User: How can a nanobody grip a surface that mixes acidic and basic side chains with exposed backbone and small hydrophobic patches? The target is a bacterial molybdenum cofactor carrier.

Target: MRCKKPATPSGSAPRPAPRCPTPRNLLPRSDVSLETIVSGGQTGVDRAALDVALALGLEAGGFCPRGRRAEDGRIPARYPLRETAARAYAERTRRNVHAADATIVLTQQAPTNGTALTLRTARAAGVPFRHVCLPATEDAVTATRRWLVQEEVRTLNVAGPRASEEPGVYDAAQAFLERVLKESGC

Starting nanobody: EVQLVESGGGVVQPGGSLRLSCAASGFTLSSNRNYWYRQAAGIERELIASIGSSGYTKYVDSVKGRFTISRDNSENTMYLQMNSLRAEDTGLYYCASYIRGPGRFAERYLYWGQGTLVTVSS

A model of the two together, with the target as the first chain:
């Protein structure tokens, strides 16, 4: 479960995806039965997951803290999240693990803080979980697709650090989720 | 009320076989993901086998080829056939099901049986 830092300093672009001449299909993959992505609505990985879900026409959801709190202020209303009773992040983190068929954690660095809580919660509850180090190899993308099929995941909880904890993590998580969930146009 | 009841544990010699049963009530096994876990003394429960609603099965490497998970939908019961048993297979064996409440974003929980003891010894 250990992640390595990106080869370049923060602010540098990750390795680009291979260029395709013309995308053939922009729809979600048909061999993956995923219907819903849930997250806590925080910046970084949480927000990337919700944005990918909306872009692919999947359902987006999950729990957020009372007041729709995130480090960048109030979570925009376009994200269809339900507030927990607590203002603290921990309650919504636990509820999101339980609201899904499985949990995936995306990090560029070793998990800390709320990301570590997500992993402990999933492990203690005995629910399927997977940790992926970003940027992901092709093998990790393929293994994630296989995992989603084998665990029959219809609702996926996506967790990871906020943008302030790991700069660039929003883009890295978005790229990974697109690689896993979109049909390739090549 | 959700219940899972394991049976079939016992004492067996190395190389022997046992068949564990997990009878479910209060829900339908075939509509959910189902699991066998084991727990040796002093360590965390370990997932060893699973069967999905579609019937797809998975095993950890340490039991592949020796253990078989199966389900009888008409009896709402799942099984673990354990062959070529070894001392390292000794432990409490739990069945579990991952069950979702009604409604959108309803919480899911892993429900457990009470466990059945398997002892592999000379």
């Amino acid at each position: 479960m250990r992640c390595k830092k990106p080869a370049t300093p923060s602010g540098s672009a990750p390795r680009p995806a291979p260029r395709c001449p013309t995308p053939r299909n922009l729809l979600p993959r048909s061999d993956v039965s995923l219907e819903t992505i849930v997250s806590g609505g925080q910046t970084g990985v949480d927000r990337a997951a919700l944005d990918v879900a909306l872009a692919l026409g999947l359902e987006a959801g999950g729990f957020c803290p009372r007041g729709r709190r995130a480090e960048d202020g109030r979570i925009p209303a376009r994200y269809p999240l339900r507030e927990t009773a607590a203002r603290a992040y921990a309650e919504r983190t636990r509820r999101n693990v339980h609201a899904a068929d499985a949990t995936i954690v995306l990090t560029q660095q070793a998990p800390t803080n709320g990301t570590a809580l997500t992993l402990r919660t999933a492990r203690a509850a005995g629910v399927p979980f997977r940790h992926v180090c970003l940027p992901a190899t092709e093998d990790a993308v393929t293994a994630t697709r296989r995992w989603l099929v084998q665990e029959e995941v219809r609702t996926l909880n996506v967790a990871g650090p906020r943008a302030s904890e790991e700069p660039g993590v929003y883009d890295a998580a978005q790229a990974f989720l697109e690689r896993v969930l979109k049909e390739s146009g090549c | 009320e959700v219940q899972l009841v394991e049976s079939g544990g016992g004492v067996v010699q190395p190389g022997g076989s046992l068949r564990l049963s997990c009878a479910a009530s209060g829900f339908t096994l075939s509509s959910n993901r189902n699991y066998w876990y084991r727990q040796a003394a002093g360590i965390e429960r370990e997932l060893i086998a699973s069967i999905g609603s579609s019937g797809y099965t998975k095993y950890v490497d340490s039991v592949k080829g020796r253990f078989t998970i199966s389900r009888d939908n008409s009896e709402n019961t799942m099984y673990l056939q354990m062959n070529s048993l070894r001392a390292e297979d000794t432990g409490l064996y739990y069945c579990a099901s991952y069950i979702r409440g009604p409604g959108r974003f309803a919480e899911r929980y892993l429900y457990w049986g009470q466990g059945t003891l398997v002892t592999v010894s000379s």

Reply: Polar groups that give up water need new partners. At the start, the binder's CDR1 and CDR2 meet the target's acidic Glu151 and Glu152, while CDR3 lies against the helix bearing Arg95 and His98. Numbering is sequential along each chain. All structures and outcomes here are computed, with no experimental check.

User: What do S54K and E107Y do?

Reply: Computed binding goes down. Binder Ser54 originally hydrogen-bonds to target Glu152, and binder Glu107 forms a salt bridge with target Arg95. Either loss could matter, but the variant cannot be placed reliably.

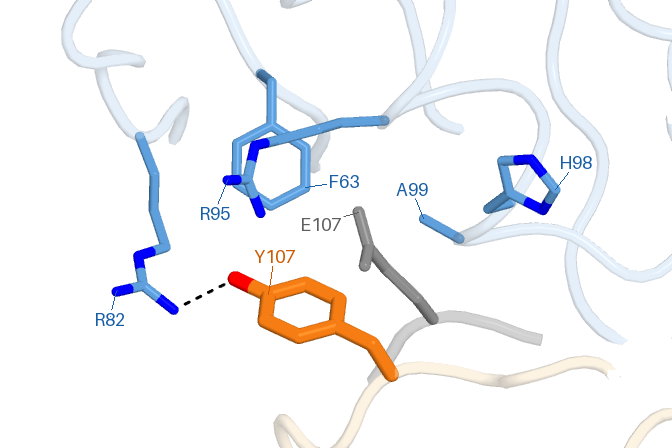
E107Y, with the old side chain gray, the new one orange, and target residues including Arg95 and His98 blue. Throughout, dashed lines are the polar contacts of just the one model drawn; the text counts only contacts that most of the models share.

User: And S54G with Y98W?

Reply: This step is predicted to be neutral, so the starting design stays. Gly54 keeps the backbone hydrogen bond to target Glu152, suggesting the serine hydroxyl is dispensable. Trp98 still rests against target Val127 but lacks tyrosine's bond to the Ala100 backbone.

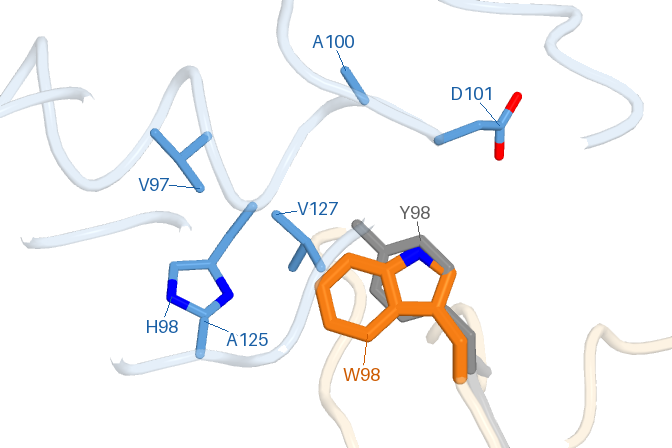
Y98W beside target Ala100, Asp101 and Val127.

User: What about G52T and S53P?

Reply: Predicted affinity rises sharply, and both mutations are carried forward. Where glycine only grazes target Glu152, Thr52 packs against it and hydrogen-bonds to it. Pro53 gives up serine's bonds to that glutamate but may stiffen the loop. Binder Tyr35 also gains a bond to the target's Gly126 backbone. Neither mutation can be credited alone.

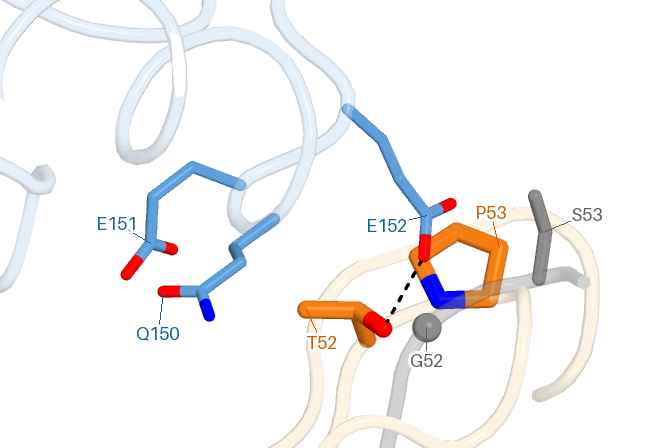
G52T and S53P near target Gln150, Glu151 and Glu152.

User: How do T52Y and Y98R fare?

Reply: The design ranks far better and becomes the best design so far. Tyr52 shifts its hydrogen bond from target Glu152 to Glu151. Arg98 keeps tyrosine's contacts with target Ala100 and Val127, adding a bond to the His98 backbone and a salt bridge with Asp101. A long, positive donor plausibly suits these oxygens, though Tyr52 may contribute too.

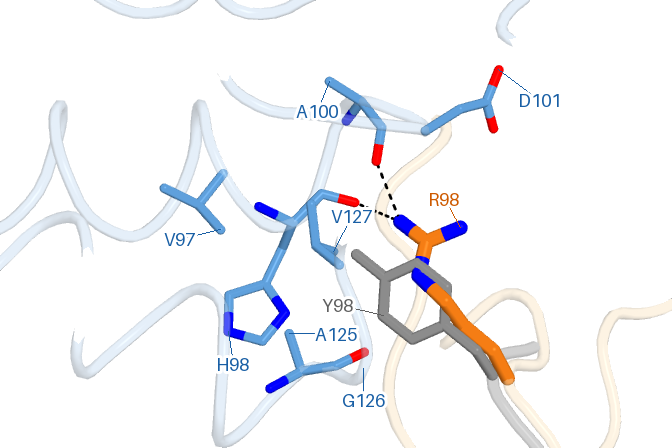
Y98R among target His98, Ala100, Asp101 and Val127.

User: What happens with R98T and A106V?

Reply: Computed binding drops steeply. Val106 sits more snugly on target Ala99 than alanine does, but Thr98 loses arginine's polar network and only brushes target Ala125 and Gly126. Threonine is probably too short.

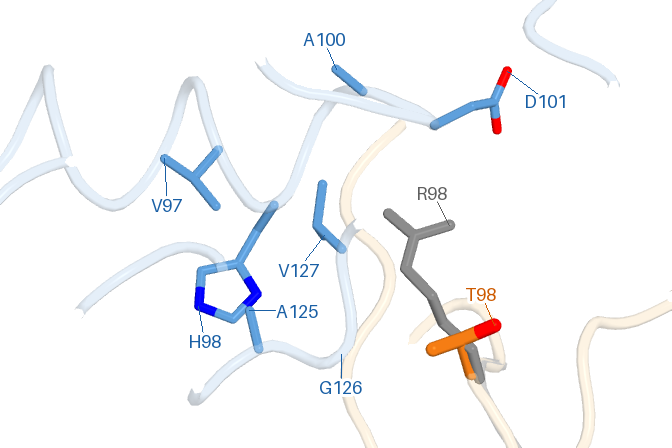
R98T with target Asp101, Ala125 and Gly126.

User: And R33H with L110F?

Reply: The pair is predicted to be strongly deleterious. Binder Arg33 hydrogen-bonds to the backbone of target Asp101 and Glu151, whereas histidine scarcely reaches Glu151. Phe110 also loosens leucine's packing against target Ala125 and Gly126, so either mutation could be responsible.

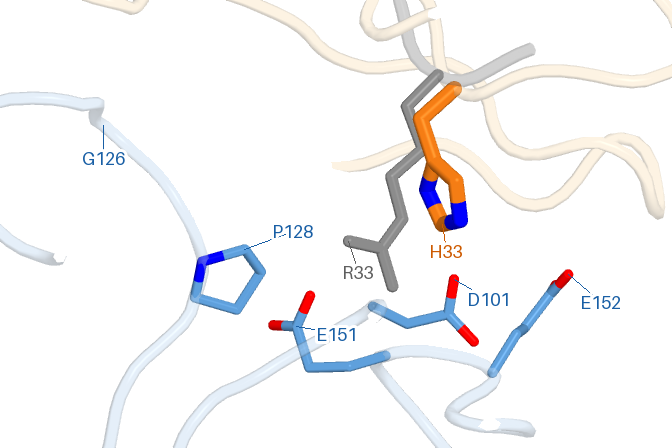
R33H near target Asp101 and Glu151.

User: What do R33W and E107F give?

Reply: This is expected to be a much weaker binder, with no dependable model of the complex. Aromatic rings presumably cannot replace Arg33's bonds to the target backbone or Glu107's charge pairing with target Arg95.

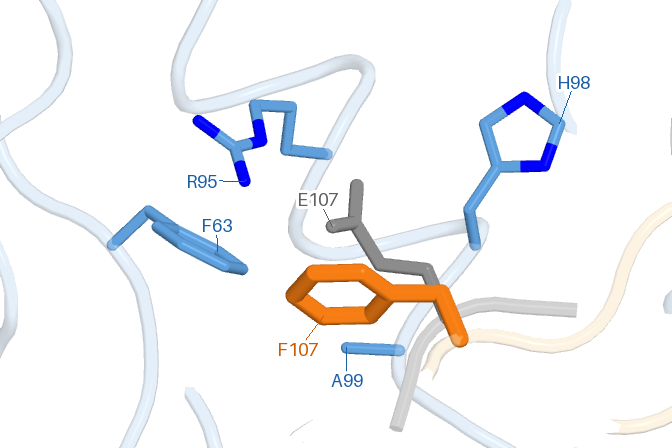
E107F, laid onto the earlier design's pose, beside target Phe63, Arg95 and His98.

User: How about Y52T and R108H?

Reply: Predicted affinity rises, making this the best design so far. Thr52 trades tyrosine's bond to target Glu151 for one to Glu152, and binder Arg33 regains its salt bridge with Glu151 while leaving target Asp101. His108 bonds to target His98 through its backbone, just as arginine does. The rearrangement around the glutamates may explain the gain, but neither mutation is isolated.

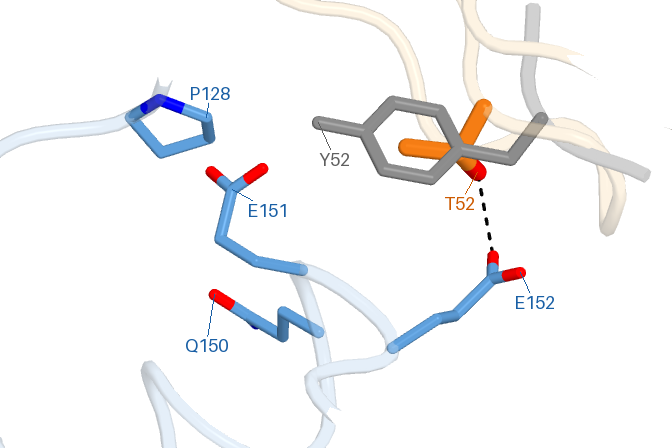
Y52T beside target Glu151 and Glu152.

User: What follows from E107T and H108S?

Reply: The variant ranks far worse. Ser108 preserves the backbone bonds to target His98, and Thr107 still touches target Phe63, His98 and Ala99. The salt bridge with target Arg95 disappears, however, which points to the lost negative charge as a likely cause.

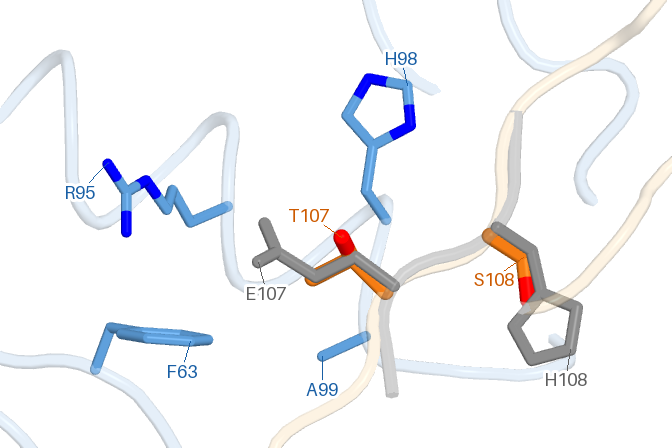
E107T and H108S near target Arg95 and His98.

User: And P53K with Y109L?

Reply: Predicted affinity falls sharply. Lys53 makes a backbone hydrogen bond to target Glu152 that proline lacks, but Leu109 loses tyrosine's packing against target His98. Binder Phe105 and Glu107 also part from target Phe63. Losing the aromatic ring, proline's rigidity or both may be to blame.

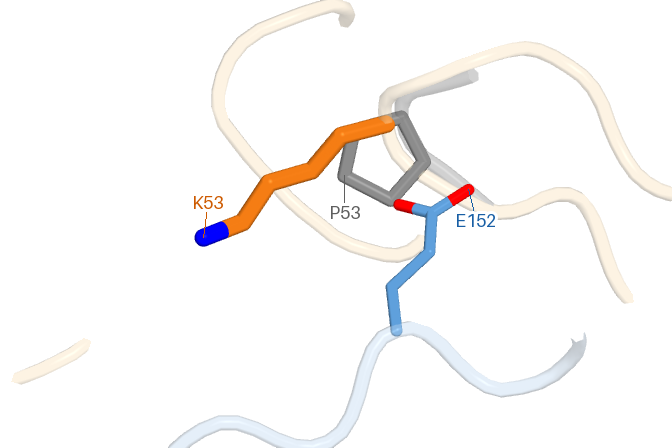
P53K next to target Glu152.

User: What about T52G and E107V?

Reply: Computed binding goes far down, and the binder's placement becomes uncertain. Glycine removes the side chain that engages target Glu152, and valine cannot pair with the charge of target Arg95. Both are plausible costs.

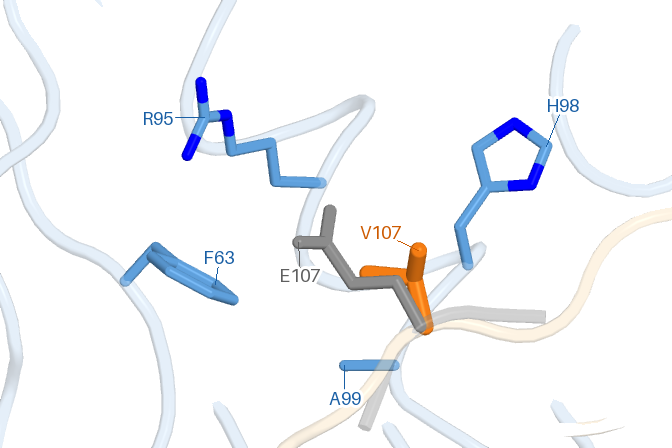
E107V with target Phe63, Arg95 and His98.

User: How do T57A and R100K turn out?

Reply: The design ranks about the same, and neither mutation is kept. These binder positions make no lasting contact with the target before or after, which fits the outcome.

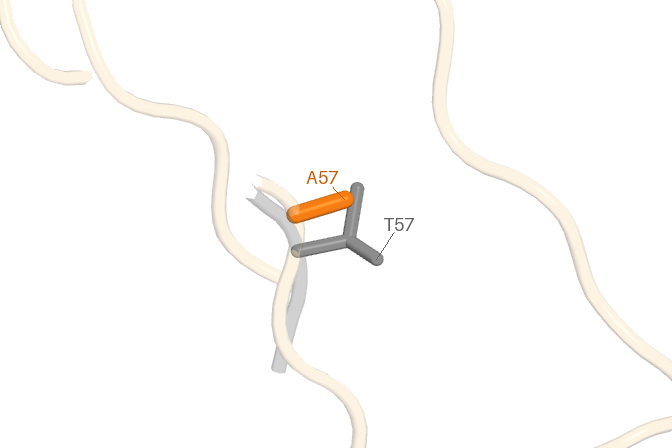
T57A, with no target residue close enough to draw.

User: And S54R with Y56W?

Reply: Predicted affinity is essentially unchanged, so the best design so far stands. Arg54 keeps the backbone bond to target Glu152 and replaces serine's side-chain bond with packing. Trp56 loses tyrosine's hydrogen bond to target Gln150 and only skims it. The lost bonds appear either minor or compensated.

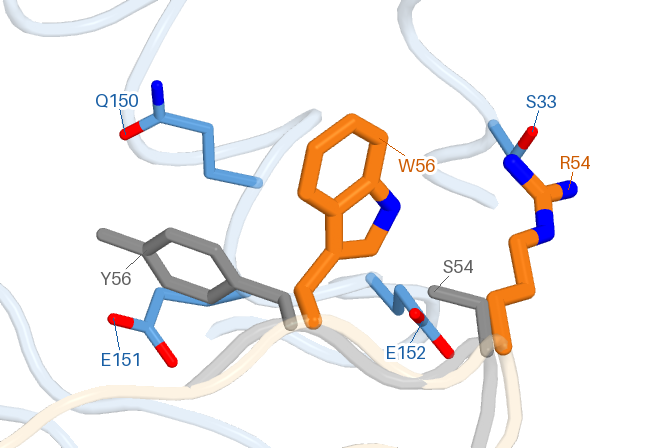
S54R and Y56W near target Gln150 and Glu152.

User: What do R33Y and K58Y do?

Reply: They are predicted to be highly deleterious. Binder Arg33 and Lys58 both form salt bridges with target Glu151, and tyrosines would leave that acid without these positive partners. This is an inference, since the variant has no trustworthy bound structure.

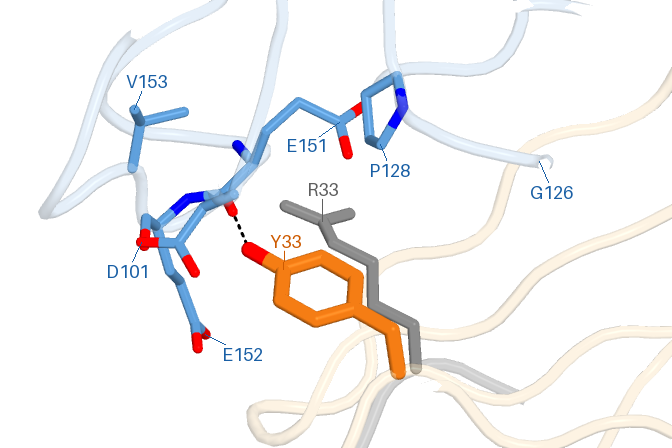
R33Y beside target Pro128 and Glu151.

User: How about R33K and L110I?

Reply: The result is expected to be a far weaker binder, and no clear binding mode emerges. Lysine keeps the charge but lacks arginine's flat, branched tip, which may be needed to engage both the backbone and side chain of target Glu151. Isoleucine might also disturb Leu110's fit against target Ala125.

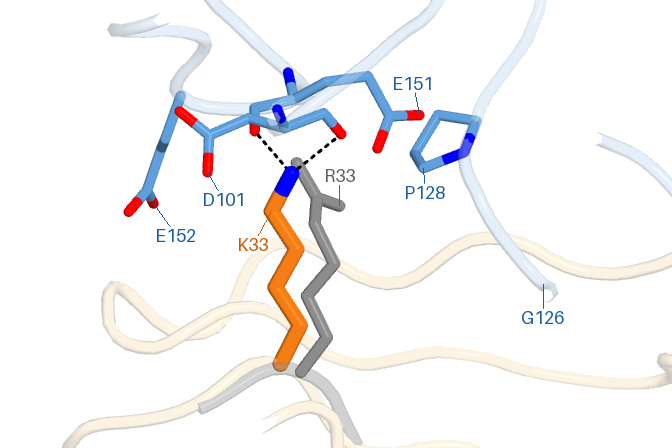
R33K near target Asp101, Pro128 and Glu151.

User: Which design comes out best overall?

Reply: The one carrying G52T, S53P, Y98R and R108H. It ranks far better than the start, and its interface is predicted with confidence.

Final sequence: EVQLVESGGGVVQPGGSLRLSCAASGFTLSSNRNYWYRQAAGIERELIASITPSGYTKYVDSVKGRFTISRDNSENTMYLQMNSLRAEDTGLYYCASRIRGPGRFAEHYLYWGQGTLVTVSS

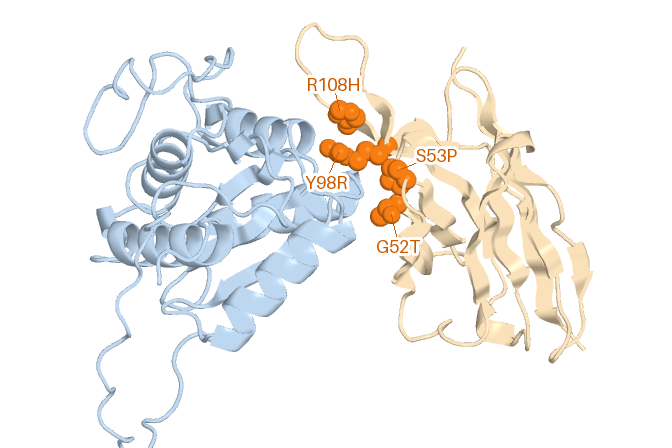
The whole final complex, with the target pale blue, the binder pale orange and side chains that differ from the start as orange spheres.

User: What does this target want from a binder?

Reply: The predictions favor matched charges: binder Arg33 and Lys58 at target Glu151, and binder Glu107 at target Arg95. They also favor a long hydrogen-bond donor, Arg98, reaching the backbone of target His98 and Ala100, and a small hydroxyl-bearing Thr52, followed by Pro53, beside target Glu152. Binder Phe105, Tyr109 and Leu110 supply aromatic and aliphatic packing against target Phe63, His98 and Ala125, respectively.

Binder positions 54, 56, 57 and 100 look tolerant, and position 108 bonds through its backbone. The predictions argue against shortening binder Arg98, removing Glu107's charge or replacing Arg33, even with lysine. Because the mutations come in pairs, these preferences are inferences, best supported at Arg33 and Glu107, where every design with a replacement ranks worse.